Side-chain replacements in a nanobody against a Bacteroidota PIN domain nuclease

The surface covered by this nanobody lay across helices and an adjoining strand of its target, a PIN domain nuclease from Bacteroidota. All structures and binding outcomes here were computed, and none was measured.

Target sequence: MEIICLDTSVLVEYYRSKDKSKSFWFALSMKYQFNIPAVVKYEILRGDKKKDKFWINIFEYISILPFDTECAEIASEIYQLLKGKNQLVGSDDIMIAATAKKNKLKIATVNSEHFYRIEGIKIISPKDLNL

Starting nanobody: EVQLVESGGGLVQAGGSLRLSCAASGRTFSLLGMGWFRQAPGKERTFVARIFLIDGTTYYADSVKGRFTISRDNAKNTVYLQMNSLKPEDTAIYYCAATRGGFGVESYKYWGQGTQVTVSS

Predicted structure:
Amino acid sequence: MEIICLDTSVLVEYYRSKDKSKSFWFALSMKYQFNIPAVVKYEILRGDKKKDKFWINIFEYISILPFDTECAEIASEIYQLLKGKNQLVGSDDIMIAATAKKNKLKIATVNSEHFYRIEGIKIISPKDLNL
Amino acid sequence: EVQLVESGGGLVQAGGSLRLSCAASGRTFSLLGMGWFRQAPGKERTFVARIFLIDGTTYYADSVKGRFTISRDNAKNTVYLQMNSLKPEDTAIYYCAATRGGFGVESYKYWGQGTQVTVSS
């Protein structure tokens, strides 16, 4: 079964959904297994003031991909290429992309515009599942 | 490392009800989800219902929506399928399955032995 990276936007969309069975993450779960980049965990936890049990469970049940020294090298390469094209994106998005690229995984996101300019990375968006 | 045991199958009249149980044992700690599949004679195994174990979120096949309910008991590591308004078309072997990732059929690595449900007209 193919493993993919979850971007913060996918998990937040699921968390906020009134009918979670119609969320993007739930639809992805028909086809994929998941990893979470450590930077995504950081982004979620910095906004989780009340320590919601939902996030505790997510990070216990789904494997976290570390941001290691190889990720830092790949992130620096992505930064240089995007800067050279005047197409910089946020620092967190670059680090998420580097983590996915190191592990040769696709990125699932509801914000495909954050990632589609990064070479060597494949994106899955809600439109890819006709949502 | 995870073992699933179904129970509660049997013979029931059309319009009747039946409750299936699936007890999980072993390394159940990080199971992402559990589900029910069914296989009619000479047909492929098809999805019936699934539940996220993270928050109890459920999803159903269109053919059973509104008639079947999947639920769980975290204290017992047990998942249930309540089947109401049963039809002869529901006759099948029902399999419990569990996954540590994704919900596609190939993601379910752990399977029970199956339990027969027969609905008479």

Residues are numbered sequentially along each chain, not by an antibody scheme. All replacements were in the binder, and each step began from the best design so far.

The first step was F52L, in CDR2. The starting design had no reliable pose, so binder Phe52 had no known partners. The variant was a weaker predicted binder than the start. It also lacked a reliable pose, leaving no contacts to explain the drop.

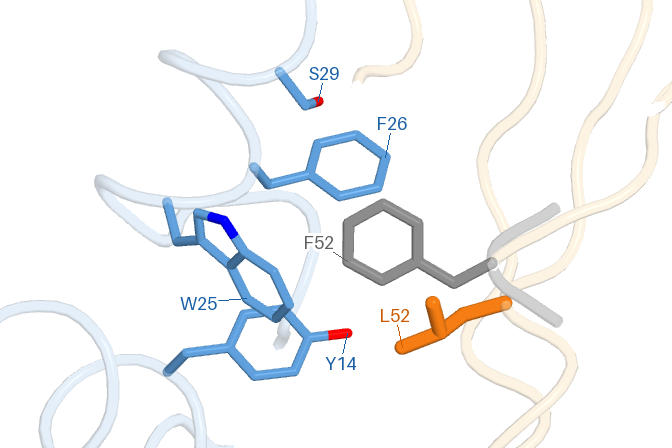
F52L near target Tyr14, Trp25, Phe26 and Ser29, with the old side chain gray, the new one orange and target residues blue. These views use one predicted model apiece and draw its polar contacts as dashes; the text follows the consensus of the predictions, so the two can differ.

Next came R50I, at a CDR2 arginine whose contacts were likewise unknown. It made predicted binding stronger and was kept. The complex now had a credible pose, with binder Ile50 against target Phe26. A compact hydrocarbon probably suited this aromatic neighbor better than a long, charged side chain.

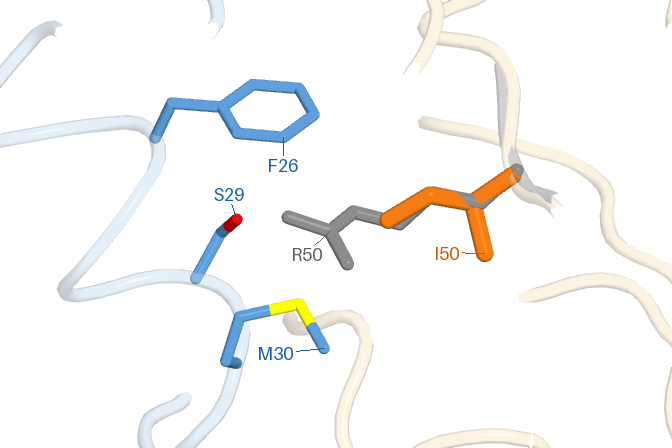
R50I beside target Phe26, Ser29 and Met30.

In I54F+G101N, binder Ile54 of CDR2 had rested on target Phe54, Ile58 and Tyr61, while Gly101 of CDR3 had grazed target Tyr32 and Gln33. Predicted affinity came out far ahead, and both replacements were carried forward. The binder's new Phe54 lay against target Tyr14, Trp25, Ile58 and Tyr61. Asn101 packed on target Gln33, hydrogen-bonded to it through backbone, and also bonded to the backbone of target Phe34. Binder Ile50 gained target Met30, while binder Phe52 left target Trp25 and Ser29. Better filling of an aromatic patch and new bonds to the strand could both have helped, but their shares were not separated.

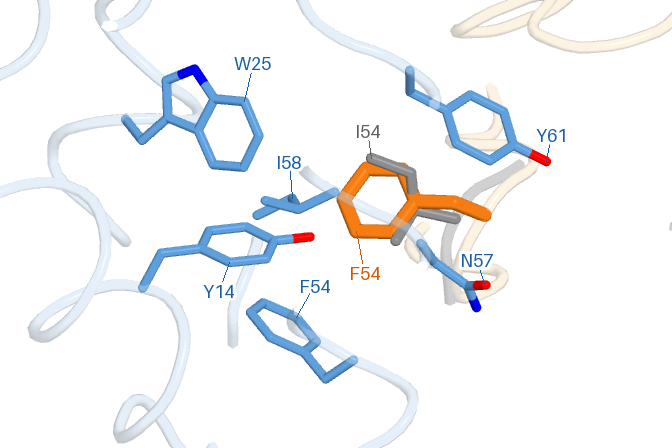
I54F among target Tyr14, Trp25, Phe54, Ile58 and Tyr61.

L32F enlarged a CDR1 leucine that had leaned on target Phe34. The variant was modelled as neither stronger nor weaker, and was not kept. The ring added target Trp25, Ser29 and Ile62, and binder Ser107 bonded to target Gln33, but binder Thr57 lost target Ser21. The extra contact brought no net benefit.

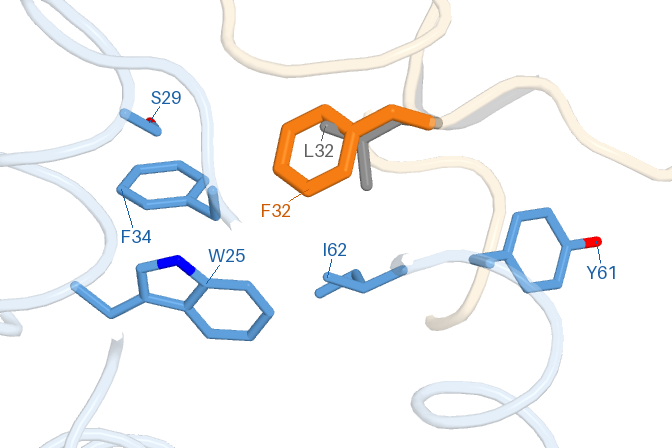
L32F with target Trp25, Ser29, Phe34 and Ile62.

G102F+E106V changed two CDR3 residues. Gly102 had brushed target Ser29, Tyr32, Gln33 and Phe34, and Glu106 had brushed target Met1. Against the best design so far, this was a far weaker predicted binder. No reliable pose remained. A ring may not have fitted where glycine lay so near the target, though the valine could also have contributed.

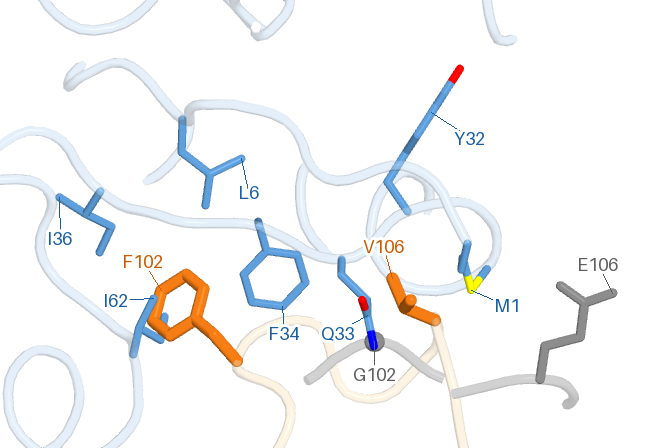
G102F+E106V laid onto the earlier pose, near target Met1, Tyr32, Gln33 and Phe34.

G102N+G104F replaced the same glycine along with binder Gly104, which had lightly touched target Met1, Ser29 and Met30. The pair made predicted binding far weaker. Again the pose became uncertain. Glycine takes little room and permits backbone angles that other residues resist, and the loop may have needed either property.

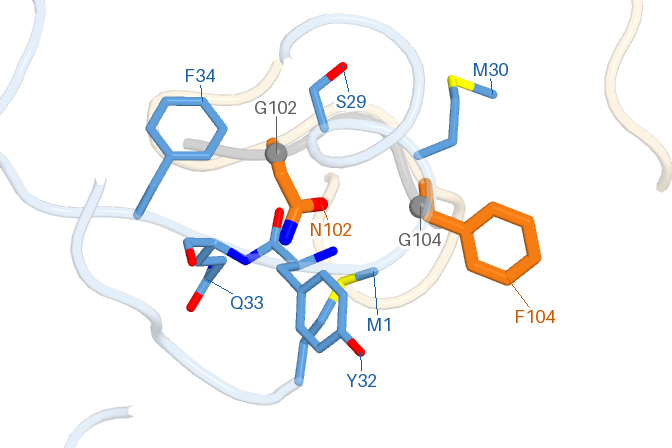
G102N+G104F laid onto the earlier pose, near target Met1, Ser29, Met30 and Gln33.

S107N altered a CDR3 serine at the fringe of target Met1 and Gln33. Predicted affinity came out even, and serine stayed. Asn107 settled against target Met1, a peripheral contact that apparently mattered little.

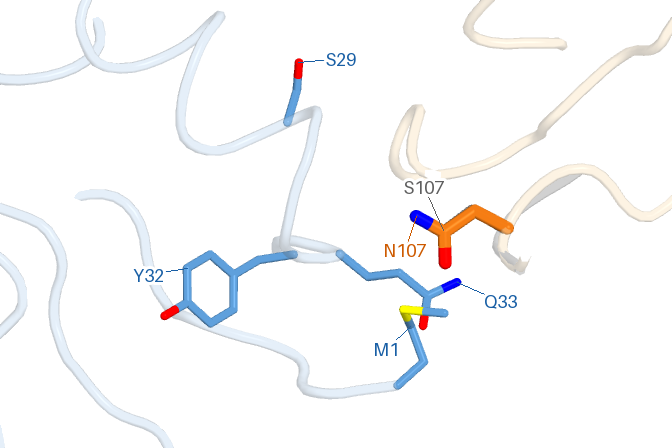
S107N near target Met1 and Gln33.

Y59F+S107V combined another change to that serine with removal of the hydroxyl from CDR2 Tyr59, which had rested on target Phe26. The variant was the weaker predicted binder. Phe59 added target Lys20 and Ser21, and Val107 packed on target Met1 and Gln33. Despite some gains elsewhere, binder Leu32, Ile50 and Thr57 lost target Phe34, Phe26 and Ser21, respectively. The shift may have cost more than it returned, but neither replacement could be singled out.

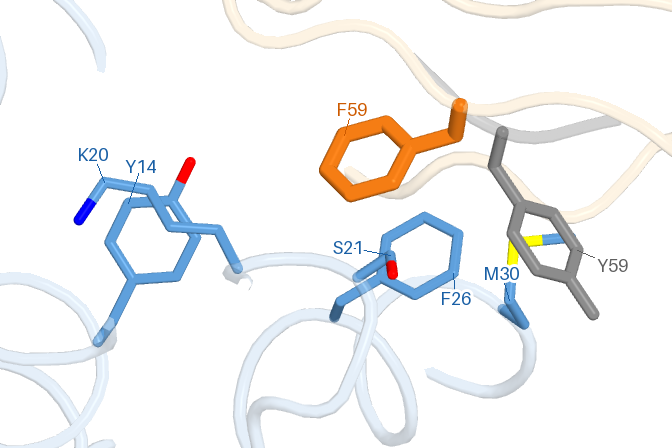
Y59F beside target Lys20, Ser21 and Phe26.

S30Y+T57D replaced two hydrogen-bonding residues. Ser30 of CDR1 had bonded to the backbone of target Glu60, while Thr57 of CDR2 had bonded to target Tyr14 and touched Lys20, Ser21 and Phe26. The variant was a far weaker predicted binder. Tyr30 merely packed on target Glu60, and Asp57 kept only target Lys20. Binder Leu32 and Ile50 also lost their packing. Giving up both bonds and these nonpolar contacts was a plausible cause.

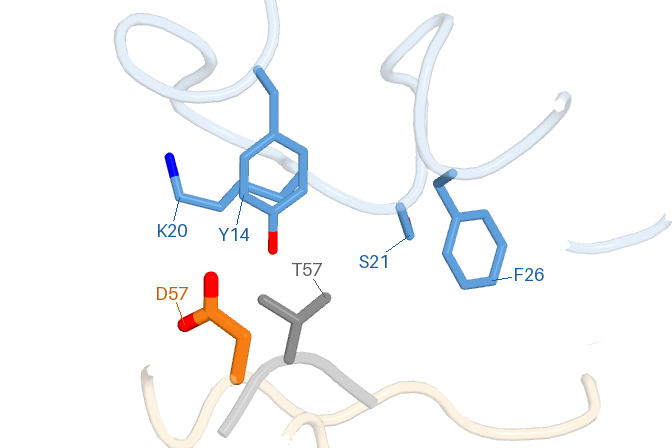
T57D near target Tyr14, Lys20, Ser21 and Phe26.

F52V shrank binder Phe52, which by then lay against target Tyr14 and Phe26. It made predicted binding stronger and joined the best design so far. Val52 held only target Phe26, and binder Ile50 and Thr57 let go of that ring. In return, binder Phe103 reached it, Tyr59 gained target Ser21, and Gly104 formed a backbone-to-backbone hydrogen bond with target Ser29. The short, branched side chain may have let the loops seat better. Since leucine had not helped the starting design, being smaller than phenylalanine was probably not enough.

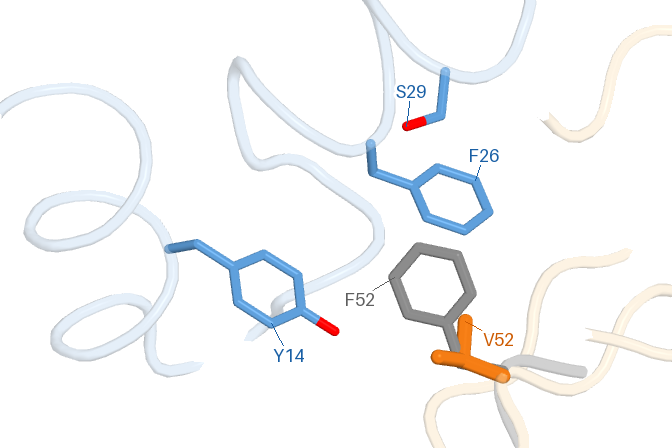
F52V with target Tyr14, Phe26 and Ser29.

R100V replaced a CDR3 arginine with no consistent target contact. Predicted affinity came out about even, so arginine remained. Valine made no lasting contact either, although binder Phe54 picked up target Asn57. The position seemed to lie outside the interface.

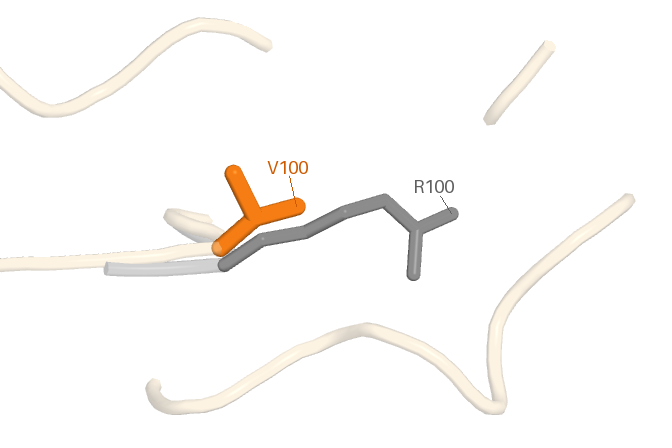
R100V, with no target residue close enough to be drawn.

V52S+E106M changed the binder valine on target Phe26 and the glutamate skimming target Met1. The variant was by far the weaker predicted binder. Ser52 had no steady partner, Met106 still only skimmed target Met1, and binder Leu32 moved from target Phe34 to Tyr61. Losing nonpolar cover on target Phe26 was the likelier cause, though it was not isolated.

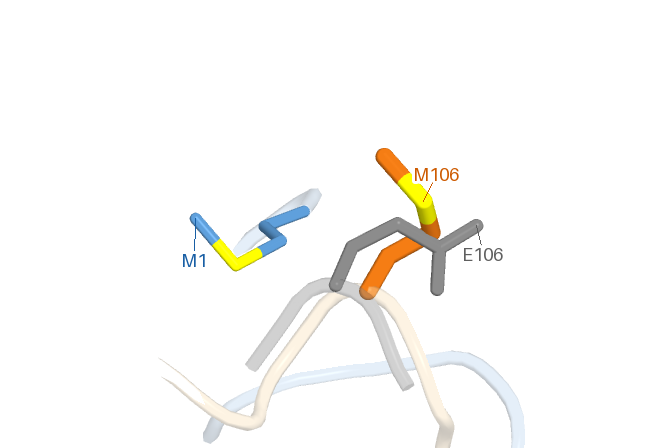
E106M near target Met1.

In L32D+F103M, binder Leu32 had packed on target Phe34. Phe103 of CDR3 had packed on target Phe26 and Ser29, sharing a backbone hydrogen bond with the latter. This variant was a weaker predicted binder. Asp32 only grazed target Phe34, Tyr61 and Ile62, while Met103 retained Ser29 and the bond but lost Phe26. A charge among hydrophobic residues and the missing ring could each have hurt.

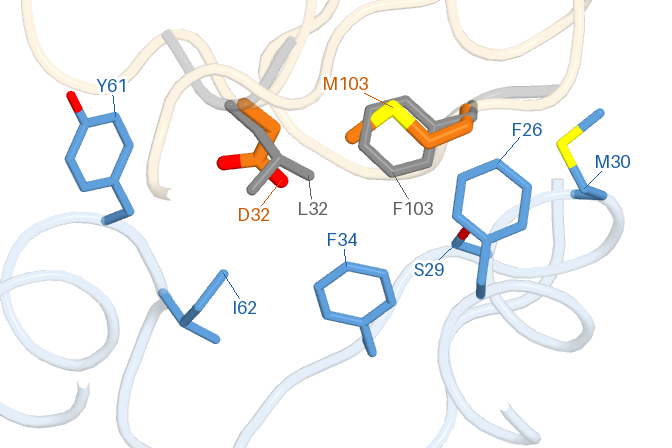
L32D+F103M with target Phe26, Ser29, Phe34, Tyr61 and Ile62.

V52L+G102S lengthened the binder valine on target Phe26 and replaced the glycine lying close to target Ser29, Tyr32 and Phe34. The pair made predicted binding far weaker. No dependable pose was found. Every variant lacking Gly102 had lost its pose, suggesting that even serine was unwelcome there. However, each carried a second replacement, and Leu52 had already fared poorly alone.

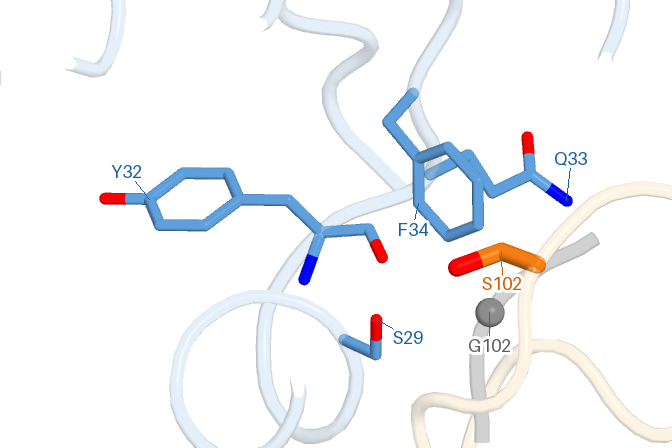
G102S laid onto the earlier pose, near target Ser29, Tyr32, Gln33 and Phe34.

I50W put a large ring where binder Ile50 had met target Met30. Predicted affinity came out far behind. Trp50 touched both target Phe26 and Met30, and there were small additions elsewhere, but binder Leu32, Tyr59 and Phe103 lost target Phe34, Ser21 and Phe26, respectively. Its bulk probably pushed other parts of the interface out of place.

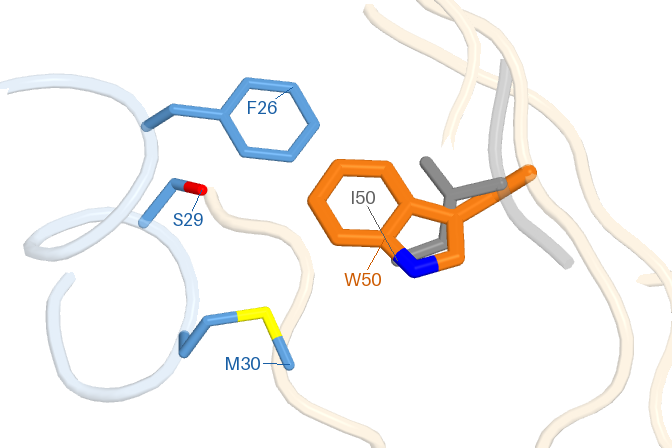
I50W beside target Phe26, Ser29 and Met30.

F54K+T57R introduced two positive charges into CDR2. Binder Phe54 had lain against target Tyr14, Trp25, Ile58 and Tyr61, and Thr57 had bonded to target Tyr14 while touching Lys20 and Ser21. The variant was much the weaker predicted binder. It had no trustworthy pose. Lysine was probably a poor match for the aromatic patch, and arginine may have been repelled by target Lys20.

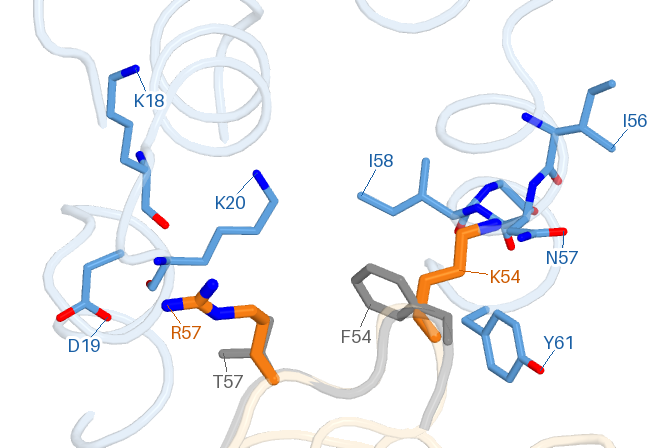
F54K+T57R laid onto the earlier pose, near target Lys20, Asn57, Ile58 and Tyr61.

T57D was then tried alone, at the binder threonine that bonded to target Tyr14 and touched Lys20 and Ser21. The variant was a weaker predicted binder. Asp57 retained only target Lys20. Binder Phe54 gained contacts, including a backbone hydrogen bond with target Asn57, but Ile50 lost target Met30, and Val52 and Phe103 lost target Phe26. An opposite charge beside the lysine apparently could not replace threonine's bond and fit.

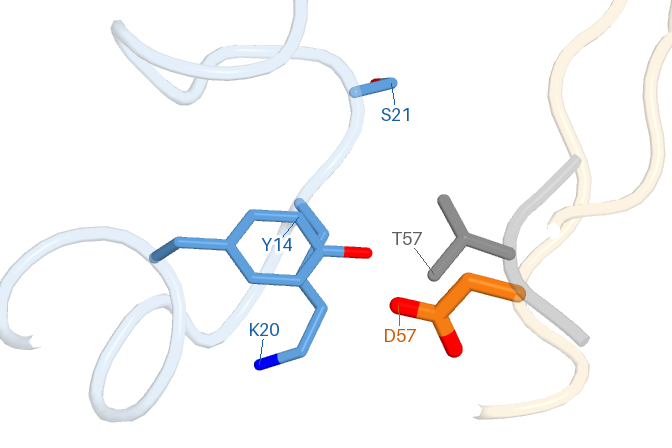
T57D beside target Tyr14, Lys20 and Ser21.

F54A+R100H removed the binder ring lying on target Tyr14, Trp25, Ile58 and Tyr61, and replaced the arginine that had no steady partner. The pair made predicted binding weaker. Ala54 kept only target Tyr61, which His100 barely reached. Binder Leu32 gained target Trp25, and Glu106 gained target Met1. Because position 100 had tolerated valine, the emptied aromatic patch was the likelier explanation.

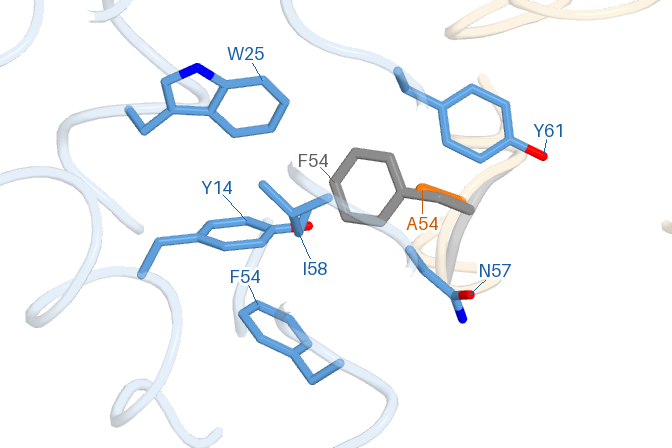
F54A among target Tyr14, Trp25, Ile58 and Tyr61.

The best design overall was R50I+F52V+I54F+G101N, with a confidently modelled interface and far stronger predicted binding than the start.

Final nanobody: EVQLVESGGGLVQAGGSLRLSCAASGRTFSLLGMGWFRQAPGKERTFVAIIVLFDGTTYYADSVKGRFTISRDNAKNTVYLQMNSLKPEDTAIYYCAATRNGFGVESYKYWGQGTQVTVSS

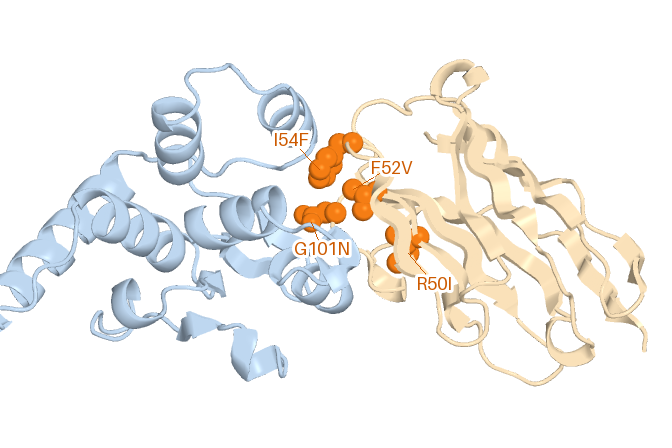
The final complex, with the target pale blue, the binder pale orange and side chains that differ from the start as orange spheres.

For this target, the predictions favored nonpolar side chains of well-matched size. In the binder, that meant an aromatic ring at 54 against target Tyr14, Trp25, Ile58 and Tyr61, compact branched residues at 50 and 52 against target Met30 and Phe26, and leucine or phenylalanine at 32 against target Phe34. Binder Tyr59 and Phe103 completed the cover of target Phe26.

The favored design surrounded this packing with hydrogen bonds: binder Asp55 and Thr57 to target Tyr14, binder Ser30 to the backbone of target Glu60, binder Asn101 to target Gln33 and Phe34, and the binder backbone at 103 and 104 to target Ser29. Single replacements at binder positions 100 and 107 changed little. The predictions argued against arginine or tryptophan at 50, leucine at 52 and aspartate at 57. With less certainty, because the replacements came in pairs, they also disfavored serine at 52, charge at 32 or 54, loss of the ring at 54 or 103, and replacing the binder's glycines at 102 and 104.